A phenylalanine on one of the target's helices forms the center of a hydrophobic patch, and the starting 70-residue minibinder lays leucine and isoleucine side chains against it. The target is a helix-turn-helix domain-containing protein from Bifidobacterium. All structures and outcomes here come from computation, not from measurements of affinity.

Target: MTVRNRNNARNSIDRPVMVKIGGIIKQLRKSLTDVNPPTREGFINAGSDLGLPADWITEKSLANIENGLNMPSLRTLYNLSIALQTDTTDLFVKISRAFLNDDKRKPTNGQTKQ

Starting binder: DDDDDDDDDDDDDTATITDDDIRRYYNNNNNDGDGGDPAAVRQHLRPLLELYDAGDPEAASALIAAALAS

Computed backbone of the complex, before any changes:
């Protein structure tokens, strides 16, 4: 029986934290009541009305981030905080806590247990 | 019930993401600036939580502003 690594080890390691971060962002977006239509496109357009550049994010990138397929950059996170109408520091803290929590998941790297 | 359900109120993607979806996103032209490196984000945000939990949200805000200005 042949065993081959077909998985992207990098993506597998960080996938749980990226899913958690995406869920945070999705929850905040869906809690907004002034986005019309209440879609990702409507949210992105509303961000432009709040002062963000016209191409501050694409629908693909937002969907990818919310679904845990991609990690937003710090610039994107800042822009998201504006569009989500939440304090930038509060958003960044939530994301920092997700990373801290993920560190608890893998403190040993599978070599030795402390 | 303070968490949102997995109800699909969005007109966008429904929830299931497969390995093929990941490959398609990599094959599409990436728009720059939308994606980040989880390790880099983790590293930038590490000191933020320390400052915030120490009760210095102004220092945390300044750290964010400095990181974005770089």
């Amino acid at each position: 029986m042949t065993v081959r690594n077909r998985n992207n080890a990098r993506n597998s390691i960080d996938r749980p934290v990226m899913v958690k971060i995406g869920g945070i962002i999705k929850q905040l977006r869906k809690s907004l009541t002034d986005v019309n239509p209440p879609t990702r496109e409507g949210f992105i357009n509303a961000g432009s009305d709040l002062g963000l550049p016209a191409d501050w994010i694409t629908e693909k990138s937002l969907a990818n981030i919310e679904n845990g397929l991609n990690m937003p950059s710090l610039r994107t996170l800042y822009n998201l905080s504006i569009a989500l109408q939440t304090d930038t520091t509060d958003l960044f803290v939530k994301i920092s806590r997700a990373f801290l929590n993920d560190d608890k998941r893998k403190p040993t790297n599978g070599q030795t247990k402390q | 019930d303070d968490d949102d359900d997995d109800d699909d109120d969005d007109d966008d993607d429904t929830a299931t993401i497969t390995d093929d979806d990941i490959r398609r996103y990599y094959n599409n032209n990436n728009n720059d600036g939308d994606g980040g490196d989880p390790a880099a984000v983790r590293q930038h945000l590490r000191p933020l939580l320390e400052l915030y939990d120490a009760g210095d949200p102004e220092a945390a805000s300044a750290l964010i502003a400095a990181a974005l200005a770089s």

That phenylalanine is target F92. Binder helices 3 and 4 cover it and nearby target L74, V93 and F99, while the binder's acidic N-terminus lies near target R29. Mutations always refer to the binder. Each candidate is compared with the reference, the best design so far, which is initially the starting binder.

## Candidate 1

With D34→A and L48→V, the binder's predicted hold on the target tightens, and this candidate becomes the reference. In a binder loop, D34 rested against target S61. As the pose shifts, A34 meets target I57 and T76, and its backbone hydrogen-bonds to target S73 and T76. V48, in helix 3, only grazes target F92 and V93, where leucine packed. The closer fit of the loop may explain the gain, but neither mutation is isolated.

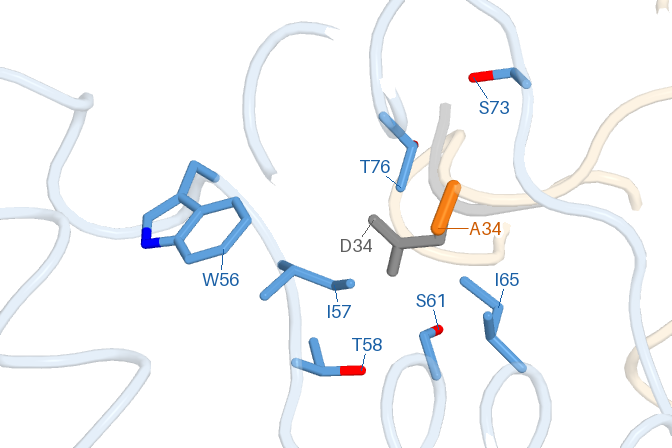
D34→A near target I57, S73 and T76, with the old side chain gray, the new one orange and target residues blue. Only one of the repeated predictions is pictured each time, with dashes for its possible hydrogen bonds; the description keeps to bonds found in a majority of the models.

## Candidate 2

It seems from the prediction that V41→D and R46→M together matter little for binding, so the reference stays. In helix 3, D41 keeps valine's contact with target M71 but loses target F99. M46 exchanges a salt bridge with target D103 for packing against target L100. These changes may offset each other.

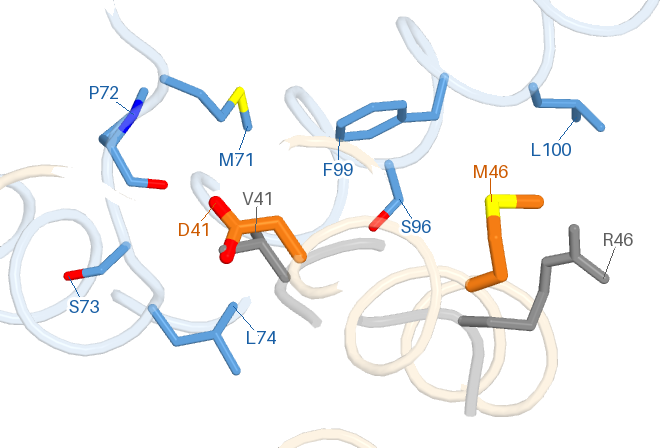
V41→D and R46→M near target M71, F99 and L100.

## Candidate 3

A34→D and V41→I leave an about equally good predicted binder, and neither is kept. The pose shifts, and D34 trades alanine's contacts for a hydrogen bond to target S61. I41 adds target S73 and L74 to valine's partners. This packing may compensate, or alanine may matter less than candidate 1 suggests.

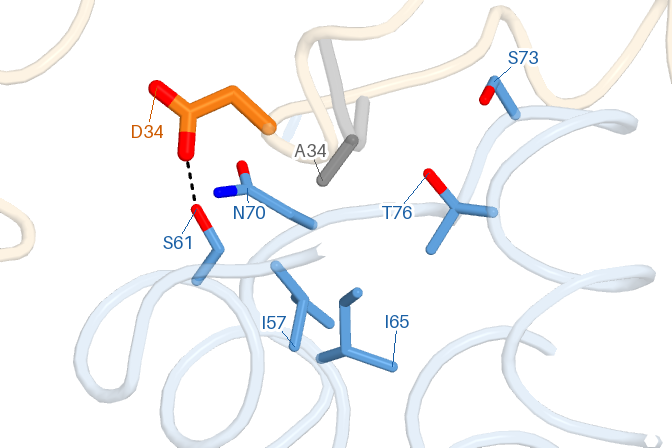
A34→D near target I57, S61 and T76.

## Candidate 4

According to the prediction, T14→V, T18→S, I22→W and N30→R make the binder better at holding the target, and all four enter the reference. In helix 2, I22 had no lasting contact. In the shifted pose, W22 lies against target N11, R15 and M18 and hydrogen-bonds to the backbone of target G68. V14 adds target L69 to its contact with N67, while S18 and R30 merely brush the target. Tryptophan's broad ring and NH donor make it a plausible contributor, though it is not tested alone.

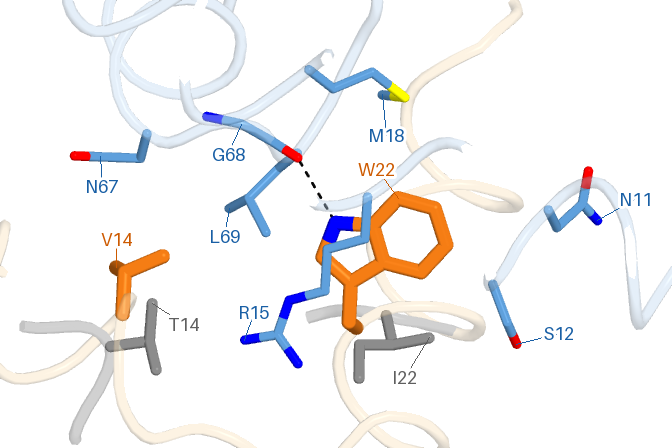
I22→W and T14→V near target R15, M18 and L69, with the old binder laid onto the new pose.

## Candidate 5

In this model, W22→R and N29→D appear to leave the binder worse at binding the target, and the reference stands. R22 keeps none of tryptophan's contacts, perhaps because target R15 repels it. D29, also in helix 2, loses asparagine's hydrogen bonds to target N64 and N70, and the pose moves.

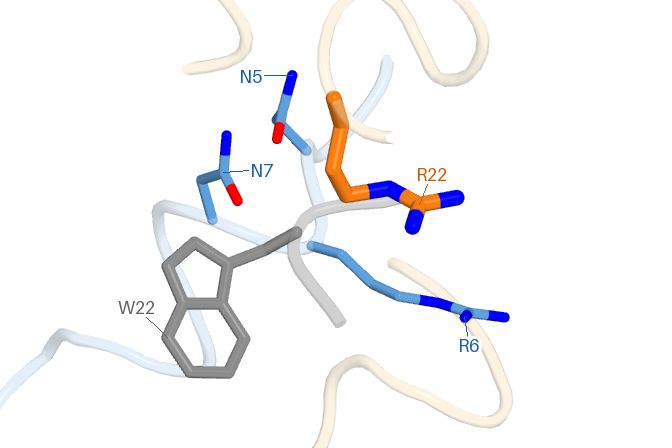
W22→R with target N5, R6 and N7, the old binder laid onto the new pose.

## Candidate 6

The variant with W22→E, V41→L, H44→V and S61→T is predicted to be less able to bind, and is set aside. L41 adds target L74 and L77, V44 retains target L74, and T61 hydrogen-bonds to target T89. However, the pose shifts and E22 finds no steady partner. Opposite charges now both lose contact at position 22, which suggests that the missing ring matters more than charge.

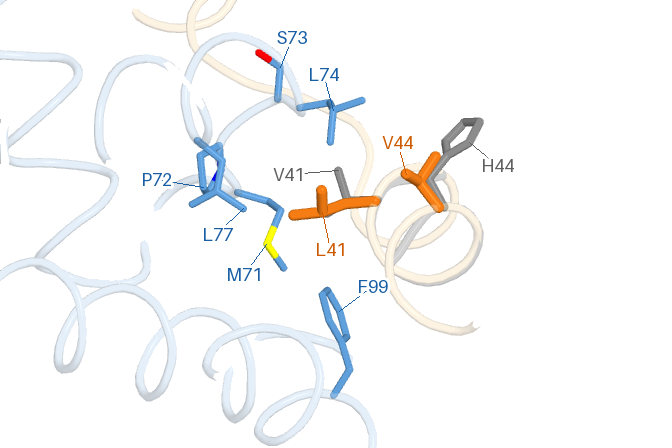
V41→L and H44→V near target M71, L74, L77 and F99.

## Candidate 7

With D3→P and A34→F, the modelled grip on the target tightens, giving a new reference. Position 3 stays clear of the target. F34 preserves alanine's backbone hydrogen bonds and extends its packing from target I57 to W56, T58 and S61. An aromatic ring covering this surface is the likelier cause, although the mutations arrive together.

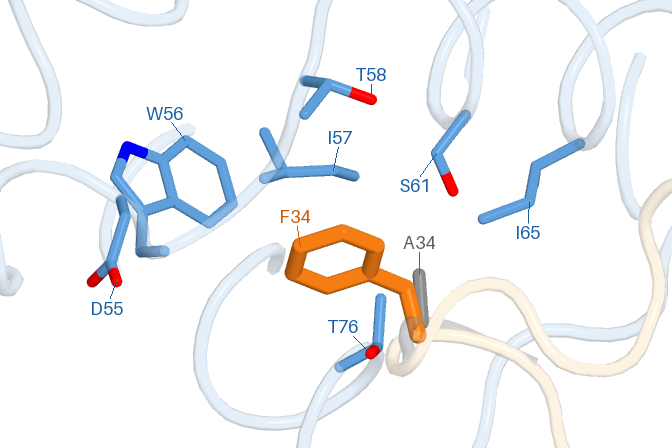
A34→F near target W56, I57, T58 and S61.

## Candidate 8

Placed in the reference, W22→R, Y26→L, N27→T and D37→E seem strongly unfavorable to predicted binding, and are dropped. R22 again loses the tryptophan contacts, and L26 loses tyrosine's packing on target M18 and N70. T27 makes no contact, and E37 only skims target M71. Removing both rings probably unseats helix 2, consistent with the shifted pose.

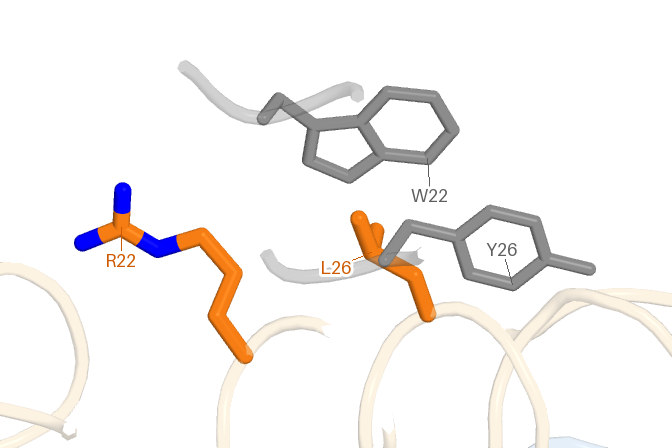
W22→R and Y26→L, the old binder laid onto the new pose, with no target residue close enough to draw.

## Candidate 9

D7→Y and I17→L leave the computed binding about the same, and the reference stays. Neither residue at position 7 holds the target. L17 keeps the hydrogen bond to target R15, as expected for a bond made through the binder's backbone.

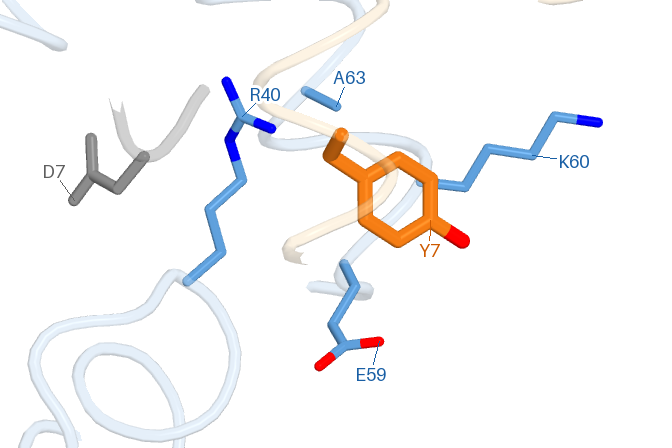
D7→Y with target R40, E59 and K60, the old binder laid onto the new pose.

## Candidate 10

According to the prediction, F34→Y and A60→D make the binder far worse at holding the target, so neither is kept. Y34 retains phenylalanine's contacts and adds a hydrogen bond to the backbone of target D55. D60 hydrogen-bonds to target T89, which alanine hardly reached. Binder L45 loses contact with target S96, but the contacts do not explain so large a drop. Placing polar groups near target D55 and D90 may carry a cost.

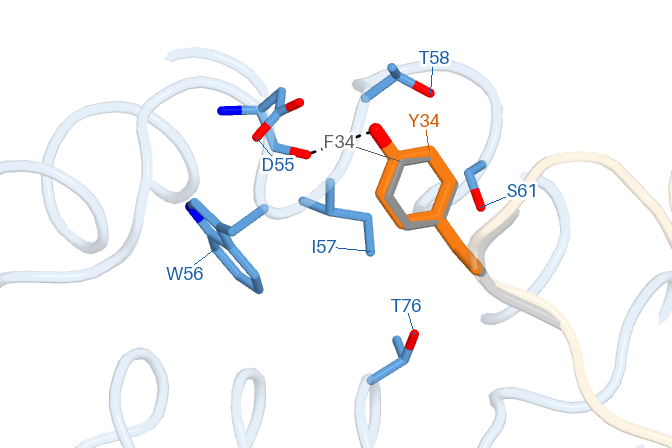
F34→Y near target D55, W56 and I57.

## Candidate 11

In this model, P38→A and L45→Y appear to leave the binder much worse at binding, and the reference stands. In helix 3, A38 leaves target D14 and M71 for N11. Y45 still meets target F92, I95, S96 and F99, but loses target L74 and the hydrogen bond to S96. Tyrosine may be too bulky here, or losing the rigid proline may cause the shift in pose.

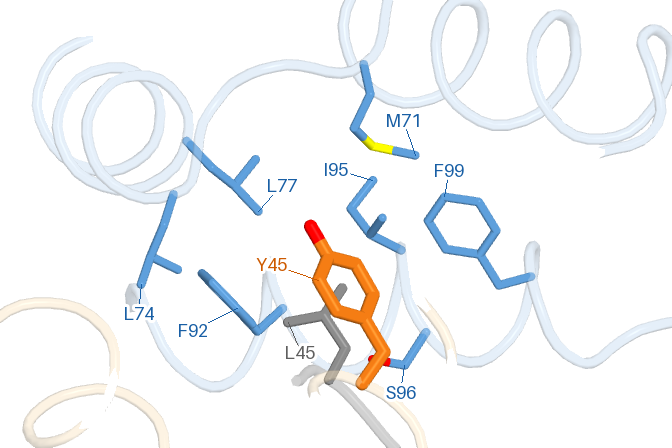
L45→Y among target L74, F92, I95 and F99.

## Candidate 12

The D4→S and D7→Y variant is expected to bind about as well as the reference, which stays. Neither position has a steady contact before or after. Binder D10 replaces D11 in a salt bridge with target R40, suggesting that neighboring aspartates can substitute for each other.

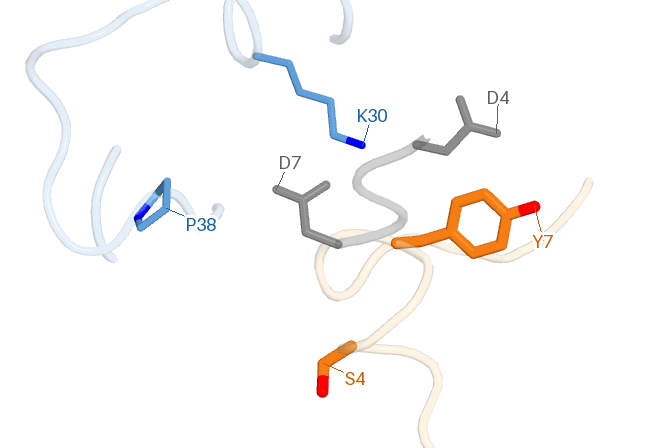
D7→Y and D4→S with target K30 and P38.

## Candidate 13

With D7→T and R42→N, the predicted hold is essentially unchanged, and so is the reference. T7 just brushes target R40. N42 keeps arginine's packing on target F99, but sheds both the salt bridge to target D103 and the proximity to like-charged target K106. These effects may cancel.

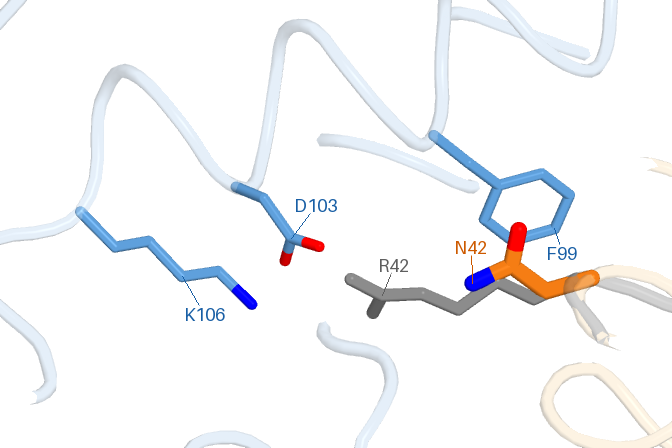
R42→N near target F99, D103 and K106.

## Candidate 14

It seems that W22→L and R30→N are highly unfavorable to modelled binding, and they are not carried forward. L22 retains only target L69, losing S12, R15, M18 and the hydrogen bond to G68. R30 had only a glancing contact with target N70, so the loss points mainly to position 22, where hydrophobicity alone appears insufficient.

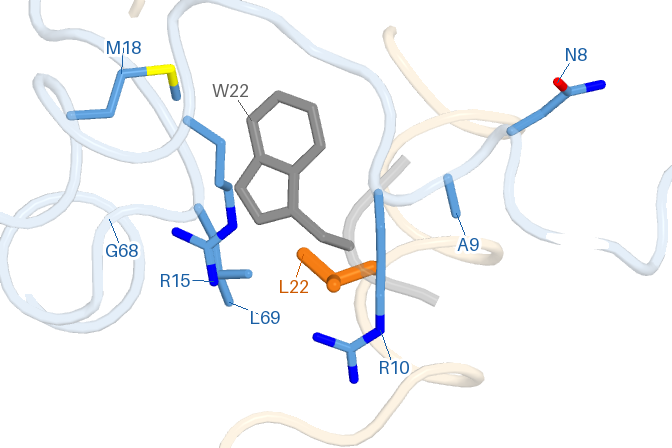
W22→L near target R15, M18, G68 and L69.

## Candidate 15

Y26→N and P38→Q leave a far weaker predicted binder, and the reference stays. N26 loses target M18 and scarcely reaches N70. Q38 keeps target M71 but exchanges D14 for I13. Binder D8 and D11 also lose salt bridges to target K30 and K26, respectively. Both mutated positions have appeared in other large losses, so either could be responsible.

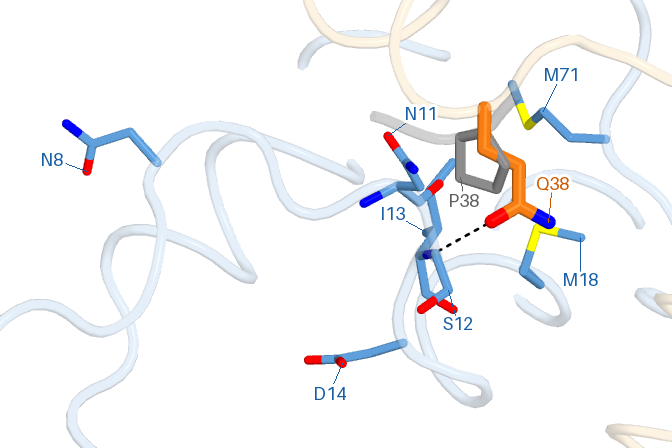
P38→Q near target I13, D14 and M71.

## Candidate 16

According to the prediction, D8→S, T16→S, R30→E and F34→A make the binder far worse at holding the target, and none is kept. S8 loses aspartate's salt bridges with target K26, R29, K30 and R40. A34 gives up target W56, T58 and S61, and the pose shifts. S16 and E30 make no lasting contact. The lost charge pairing and ring packing probably both contribute.

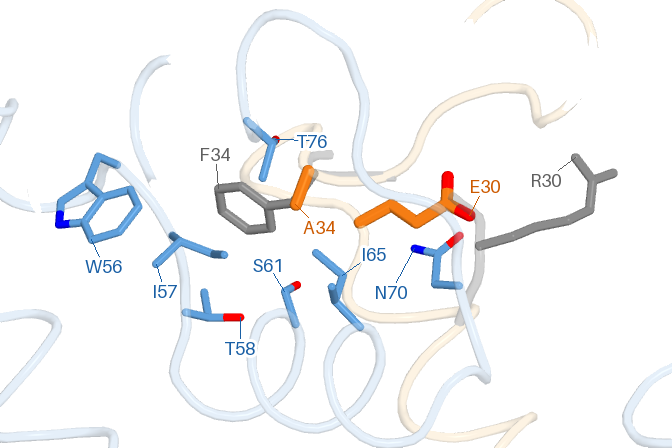
F34→A and R30→E with target W56, I57, S61 and N70.

## What the target wants

The best design is candidate 7, which carries D3→P, T14→V, T18→S, I22→W, N30→R, D34→F and L48→V. It is predicted to bind far better than the starting binder, with a confidently modelled interface.

Final binder: DDPDDDDDDDDDDVATISDDDWRRYYNNNRNDGFGGDPAAVRQHLRPVLELYDAGDPEAASALIAAALAS

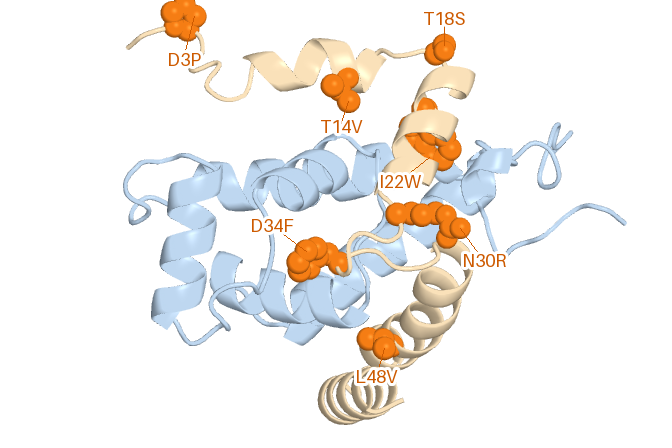
The final complex, with the target pale blue, the binder pale orange and side chains that differ from the start as orange spheres.

The predictions favor aromatic side chains at three binder positions: W22 against target R15, M18 and L69, Y26 against target M18 and N70, and F34 against target W56 and I57. They also favor keeping binder P38 beside target M71 and L45 in the patch around target F92, which binder I64 and L68 help cover. Acidic binder residues at 8 and 11 suit the basic cluster around target K26 and R40. Binder positions 4, 7, 17, 41, 42 and 46 appear more tolerant.

Since mutations come in groups, these assignments remain inferences. The predictions argue against charged or smaller residues at binder position 22, removing the ring at 26, pairing Y45 with A38, and pairing Y34 with D60, despite that pair's added hydrogen bonds.